A proline sits in a loop near the start of the YlxR family protein from a Chloroflexota bacterium. With the histidine and isoleucine before it, it offers a small packing surface in a site otherwise rich in arginine, lysine and glycine.

The target sequence is: MRNRHIPQRSCVICGVKTSKRELVRIVMTPERECVVDDTGKRSGRGAYLCRRPGCWDAALKGGRLAAALRGRIEQGDRERLAAFAEGIRADAETAGTTA

The starting design, a 94-residue minibinder, is: GPDEGLSDEERYELFERIKRELMREYRRRFRRELGPRATEEDIDVALHMFQERFDDMYEEEGEYMDEEDMREYGERLFRSLVREFRRYLRRRAQ

Here is the predicted structure of the unmutated complex.
């Protein structure tokens, strides 16, 4: 059972605080690659986003994700993150959920 | 099993105290042990990774750990990160 006695993470866009299992970890590696981290164990500074398409849209349009990661997101990495976000949107649409 | 002498809240407070102490200690030790090529940014990233992985440990296993278990885990995690960053720094220098 999840409760308030465990460490929580927050979405860099909407600020929701929850367990890391509810969020997507994005990591800036020491080699300056910015990637989605499915394992939670990739080396580097992490930032978290919830699975709402609106949060992903905001993260990719603005500078808050890059600021949280303390690094510039190169265009190729940005394009791959946008592709991941398309999957987030598609999942939300089939589940009947929109953000 | 769980430490019957502490509530869940008391155990989390103990964890947070230990984490703060170790973070201060390990910042100093990272400076000494990562070598002359490590920048302050490298040290900040290593500490960030320590914090995240130490938090993960608590979420997954913390109710079964006393103070000594937490400190021992912290030391093993620290040594693992030193090895990880030394390998990274060697690759960066080549």
């Amino acid at each position: 059972m999840r409760n308030r006695h465990i460490p929580q993470r927050s979405c860099v866009i909407c600020g929701v605080k929850t367990s890391k299992r509810e969020l997507v970890r994005i990591v800036m590696t020491p080699e300056r690659e910015c990637v989605v981290d499915d394992t939670g164990k990739r080396s580097g500074r992490g930032a978290y986003l919830c699975r709402r398409p609106g949060c992903w849209d905001a993260a990719l349009k603005g500078g808050r994700l890059a600021a949280a990661l303390r690094g510039r997101i190169e265009q190729g990495d940005r394009e791959r993150l946008a592709a991941f976000a398309e999957g987030i949107r598609a999942d939300a649409e089939t589940a009947g959920t929109t953000a | 099993g769980p430490d019957e002498g502490l509530s869940d809240e008391e155990r989390y407070e103990l964890f947070e105290r230990i984490k703060r102490e170790l973070m201060r200690e390990y910042r100093r030790r990272f400076r000494r042990e990562l070598g002359p090529r490590a920048t302050e940014e490298d040290i900040d990233v290593a500490l960030h990774m320590f914090q995240e992985r130490f938090d993960d440990m608590y979420e997954e296993e913390g109710e079964y750990m006393d103070e000594e278990d937490m400190r021992e885990y912290g030391e093993r995690l620290f040594r693992s990160l030193v090895r990880e960053f030394r390998r990274y720094l060697r690759r960066r220098a080549q």

All structures here are modeled, so every effect on binding is a prediction rather than a measurement.

The binder's first helix lies against that proline, Pro7, and its neighbors His5 and Ile6. Helix 2 supplies acidic partners for several target arginines, while helix 3 reaches the target's Pro30, Glu31 and Ser43. Each design is compared with the parent sequence, meaning the best one so far.

F15A+E59A is predicted to diminish binding. In the parent sequence, Phe15 rests on target Pro7, and Glu59 touches target Ile6 and pairs with Arg21. Alanine offers neither a ring nor a charge, which may explain why the design has no reliable bound position.

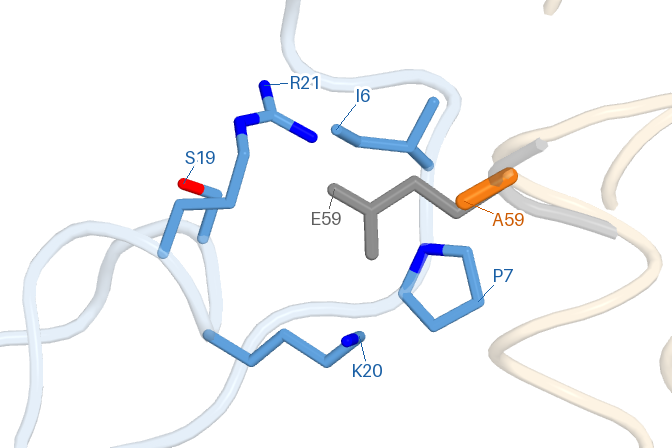
E59A is overlaid on the earlier pose near target Ile6 and Arg21, with the old side chain gray, the new one orange and target residues blue. The close-ups each come from a single predicted structure, whose polar contacts are dashed; only those that persist from model to model count as bonds in the text.

With H48Q+E52T, computed binding goes down. On helix 2, His48 lies against target Arg45 and hydrogen bonds to the Gly46 backbone, while Glu52 engages target Arg25 and Tyr48. The new contacts are uncertain, but a short, neutral threonine cannot replace a salt bridge.

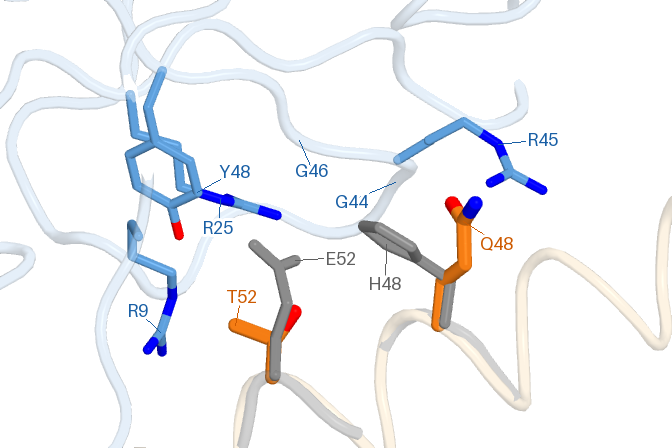
H48Q+E52T is overlaid on the earlier pose beside target Arg25, Arg45, Gly46 and Tyr48.

D55E+E84V scores below the parent sequence. Binder Asp55 sits against target Pro7, and binder Glu84 hydrogen bonds to target Ser43. Valine's side chain cannot make that bond, and a longer acid may fit the proline poorly, though no dependable complex emerges to check either idea.

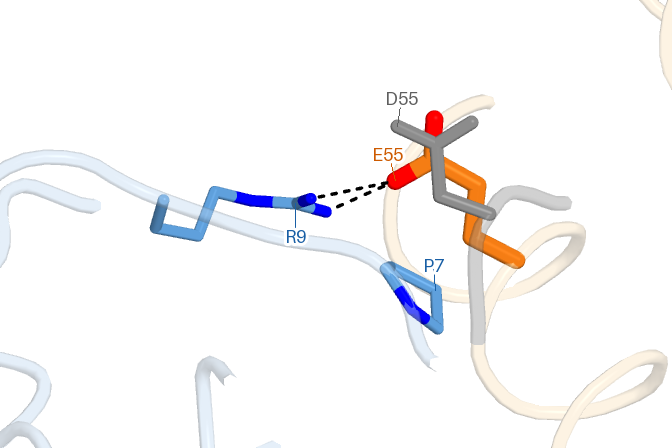
D55E is shown with target Pro7 and Arg9.

M49F+Y88T is predicted to be deleterious. Binder Met49 lies over target Ser43 and Gly44, while Tyr88 on helix 3 covers target Pro30 and Glu31 and bonds to the proline's backbone. Docking becomes uncertain, perhaps because phenylalanine is less adaptable than methionine or threonine lacks tyrosine's reach.

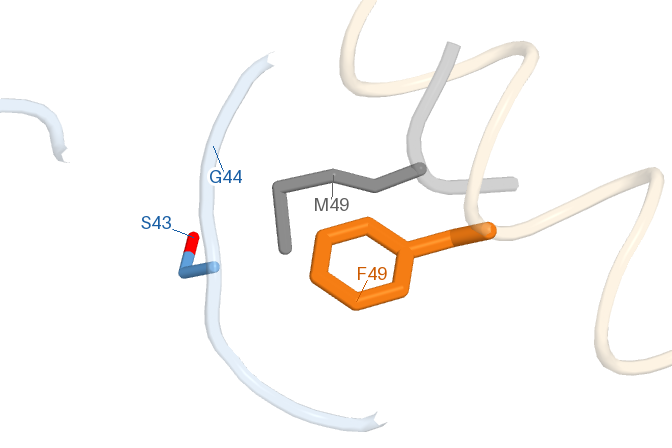
M49F appears beside target Ser43 and Gly44.

Computed binding goes down for D55G+E60Y. Glycine removes the side chain that meets target Pro7, and tyrosine replaces a glutamate that only grazes target Lys20. Glycine could also loosen helix 2, but the model cannot place this design with confidence.

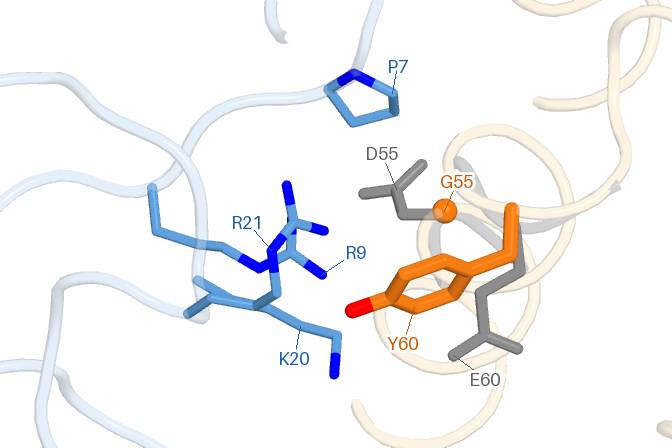
D55G+E60Y is overlaid on the earlier pose near target Pro7 and Lys20.

E9R+E61K is predicted to boost binding, and both mutations carry forward. Binder Arg9 leans on target His5 just as the glutamate did, and loop position 61 has no lasting contact before or after. A new salt bridge elsewhere, from binder Glu41 to target Arg32, may contribute, but the local contacts do not explain the gain.

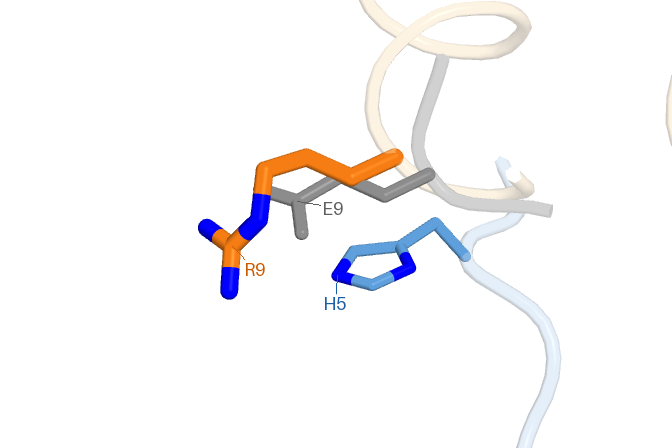
E9R is shown next to target His5.

D56A+E59V scores far below the new parent sequence. Binder Asp56 forms salt bridges with the target's Arg9 and Lys20, and binder Glu59 contacts target Ile6. Removing both acids probably leaves this basic patch poorly matched, and no convincing complex results.

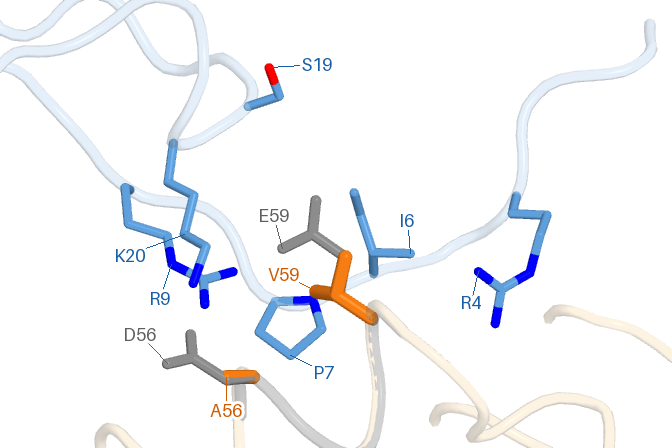
D56A+E59V is overlaid on the earlier pose near target Ile6, Arg9 and Lys20.

For D8M+E52H, computed binding goes down sharply. Binder Asp8 hydrogen bonds to the side chain and backbone of target His5, while binder Glu52 holds target Arg25 and Tyr48. The new arrangement is unresolved, but neither nonpolar methionine nor mostly neutral histidine is likely to stand in for a carboxylate.

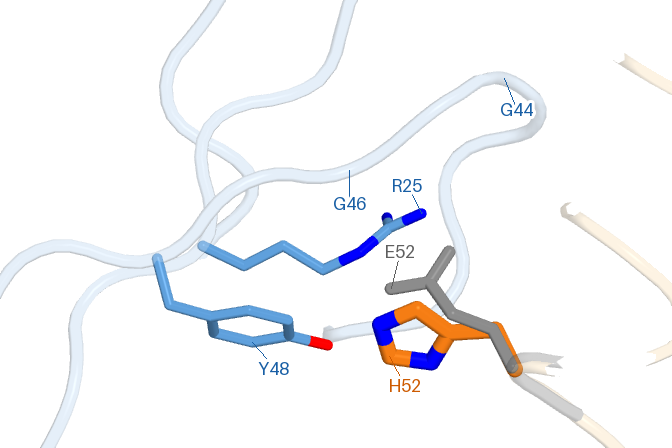
E52H is overlaid on the earlier pose beside target Arg25 and Tyr48.

Y12F+V45T is predicted to boost binding greatly and becomes the parent sequence. Binder Phe12 covers target His5, Ile6 and Pro7 as tyrosine did, so this packing needs no hydroxyl. Where binder Val45 touched target Gly44, the similarly sized Thr45 contacts and hydrogen bonds to target Arg45.

Nearby, binder Asp44 gains salt bridges to target Arg45 and Arg70, and binder Glu52 bonds to the target's Gly46 backbone. In exchange, binder Glu41, His48 and Met49 respectively lose a salt bridge to target Arg32, a hydrogen bond to Arg45 and contact with Ser43. The rearranged network may account for the gain, but neither mutation can be credited alone.

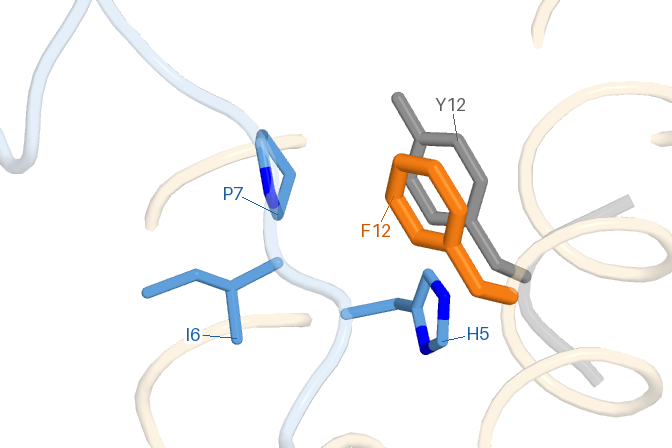
Y12F is shown against target His5, Ile6 and Pro7.

E52D+Y58T is predicted to be strongly deleterious. Binder Glu52 now reaches target Arg25, Gly46 and Tyr48, and binder Tyr58 rests on target Pro7. Aspartate keeps the charge with less reach, and threonine gives up the ring. Either could be why the design finds no well-defined position.

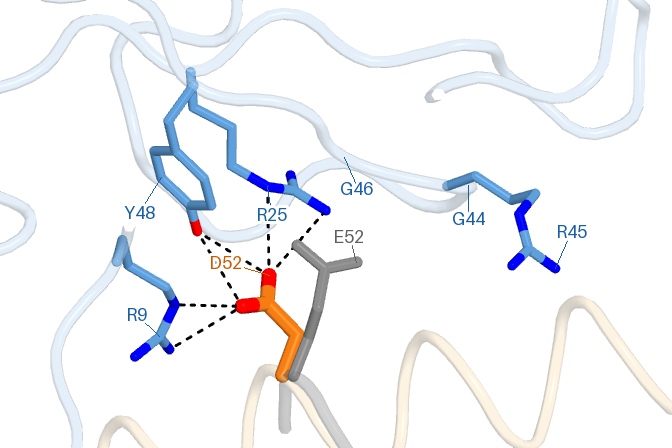
E52D appears with target Arg25, Gly46 and Tyr48.

F12Y+Y88R scores below the parent sequence. Binder Tyr12 still covers target His5 through Pro7, and binder Arg88 keeps the contact with target Pro30. The contacts leave the drop unexplained, although both replacements bring more polarity to a proline surface.

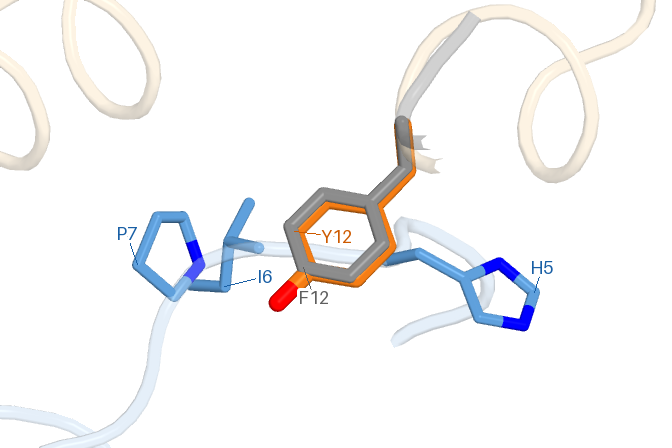
F12Y is shown beside target His5, Ile6 and Pro7.

With E68R+D69Q, computed binding goes up, and the pair joins the parent sequence. Neither helix 3 position touches the target consistently, before or after. The changed surface charge might help the binder's own fold, but the interface offers no explanation.

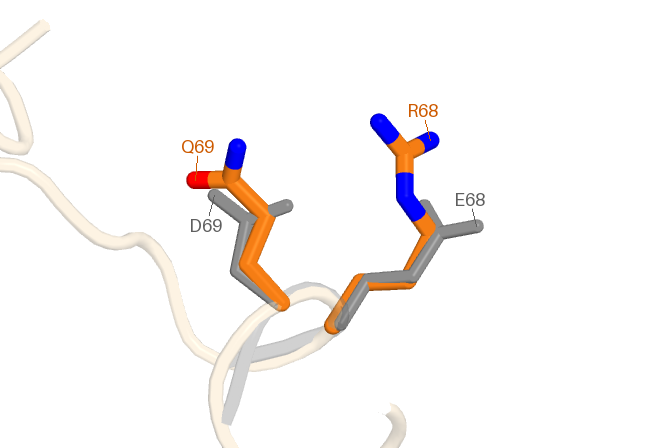
E68R+D69Q is shown with no target residue close enough to draw.

R27F+R37M is predicted to be neutral and is not kept. These positions, in helix 1 and the following loop, lack steady target contacts whether charged or nonpolar. Binder Tyr58 picks up a backbone hydrogen bond to target Arg4, with no evident benefit.

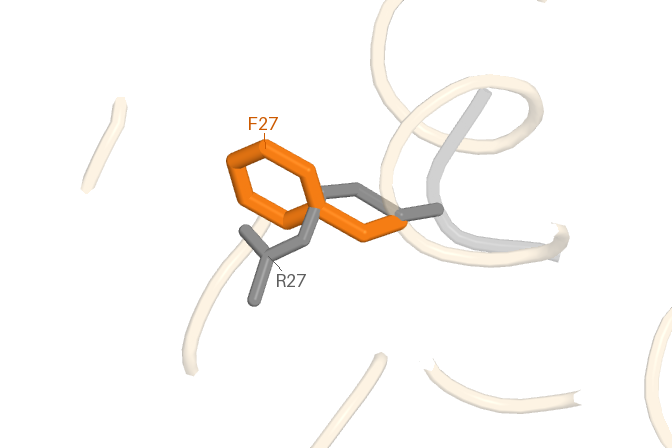
R27F is shown with no target residue in drawing range.

D44T+R53F is predicted to diminish binding substantially. Binder Asp44 pairs with target Arg45 and Arg70, whereas binder Arg53 only brushes target Ser43 and Gly44. Losing the acid seems the likelier cause, although the bulky phenylalanine could also matter and the new geometry is unreliable.

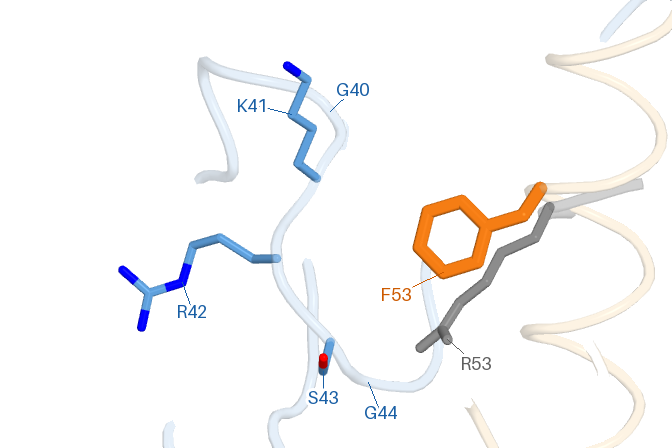
R53F appears beside the target loop from Gly40 to Gly44.

E52D+E59M scores far below the parent sequence. Binder Asp52 keeps target Arg25 and Tyr48 and adds Arg9 and Lys20, but loses Gly46. Binder Met59 gives up the salt bridge to target Arg9 while extending its contacts to Pro7 and Arg21. Farther along the helix, binder Thr45 trades target Arg45 for Gly44, and binder Glu41 leaves target Arg70. Helix 2 seems to settle differently, with new contacts that fail to make up for the old.

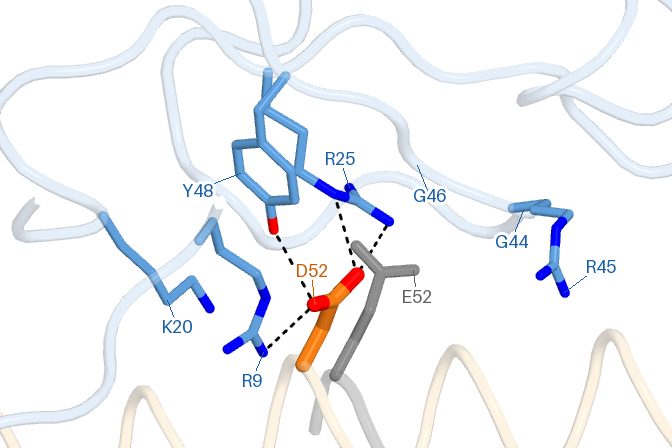
E52D is shown among target Arg9, Lys20, Arg25, Gly46 and Tyr48.

Computed binding goes down steeply with R9E+F12Y. Both restored residues still touch target His5, and binder Tyr12 retains target Ile6 and Pro7. However, binder Asp8 loses its hydrogen bonds to target His5, and binder Asp44 its salt bridge to target Arg45, so the cost may be indirect.

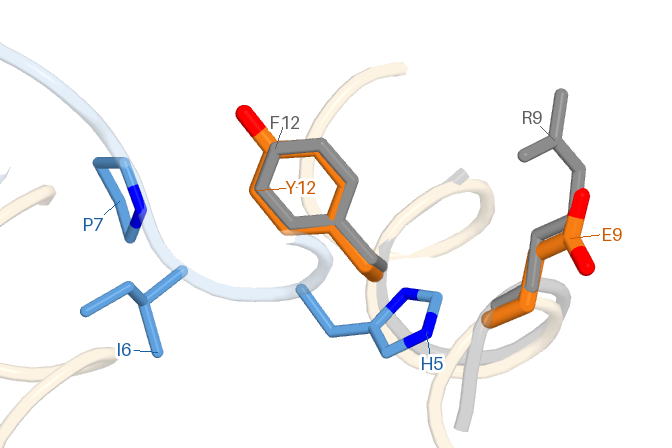
R9E+F12Y appears next to target His5, Ile6 and Pro7.

R53K+E63R scores about level with the parent sequence, which stays. Binder Lys53 loses an already marginal contact, and reversing the charge at loop position 63 removes a salt bridge to target Arg4. Binder Asp8 and Glu59 also lose their polar links to target His5 and Arg9. The contacts do not reveal why these losses are tolerated.

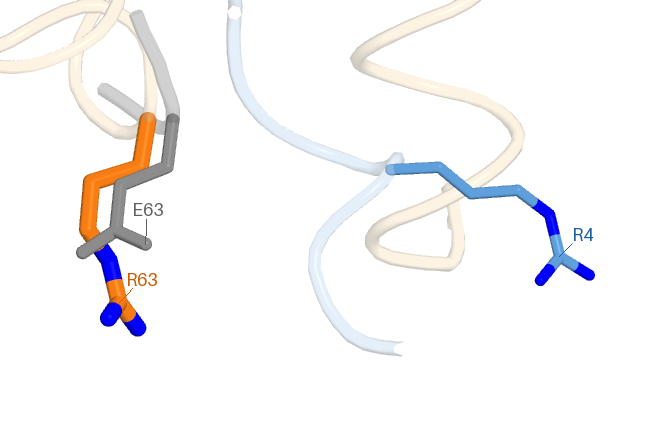
E63R is shown with target Arg4.

The best design overall is E9R+Y12F+V45T+E61K+E68R+D69Q, which has a confidently modeled interface and is predicted to bind far better than the start.

Its sequence is: GPDEGLSDRERFELFERIKRELMREYRRRFRRELGPRATEEDIDTALHMFQERFDDMYEEKGEYMDERQMREYGERLFRSLVREFRRYLRRRAQ

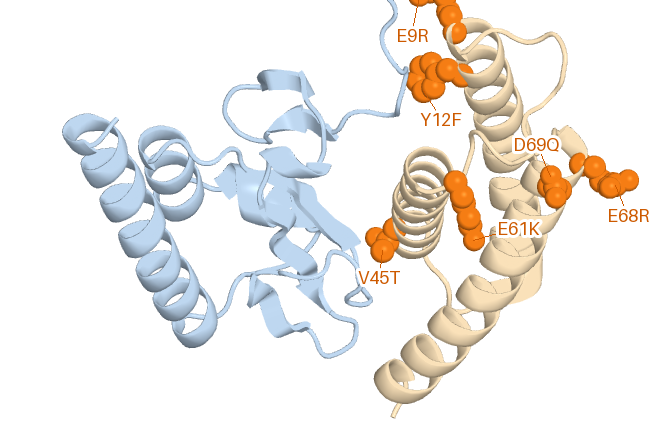
The final complex shows the target in pale blue and the binder in pale orange, with side chains that differ from the start as orange spheres.

Against this target, the predictions favor an acidic face on helix 2: Asp44 for the target's Arg45 and Arg70, a full-length Glu52 for its Arg25, Gly46 and Tyr48, and Asp56 and Glu59 for its Arg9 and Lys20. Binder Thr45 and His48 add hydrogen bonds around target Arg45. The predictions also favor aromatic rings against the prolines, with binder Phe12, Phe15 and Tyr58 around target Pro7 and binder Tyr88 on target Pro30.

Because the mutations come in pairs, each preference at a single position is an inference. Still, the computed results argue against neutralizing those helix 2 acids, shortening Glu52, swapping the interface rings for small side chains, or returning tyrosine to binder position 12.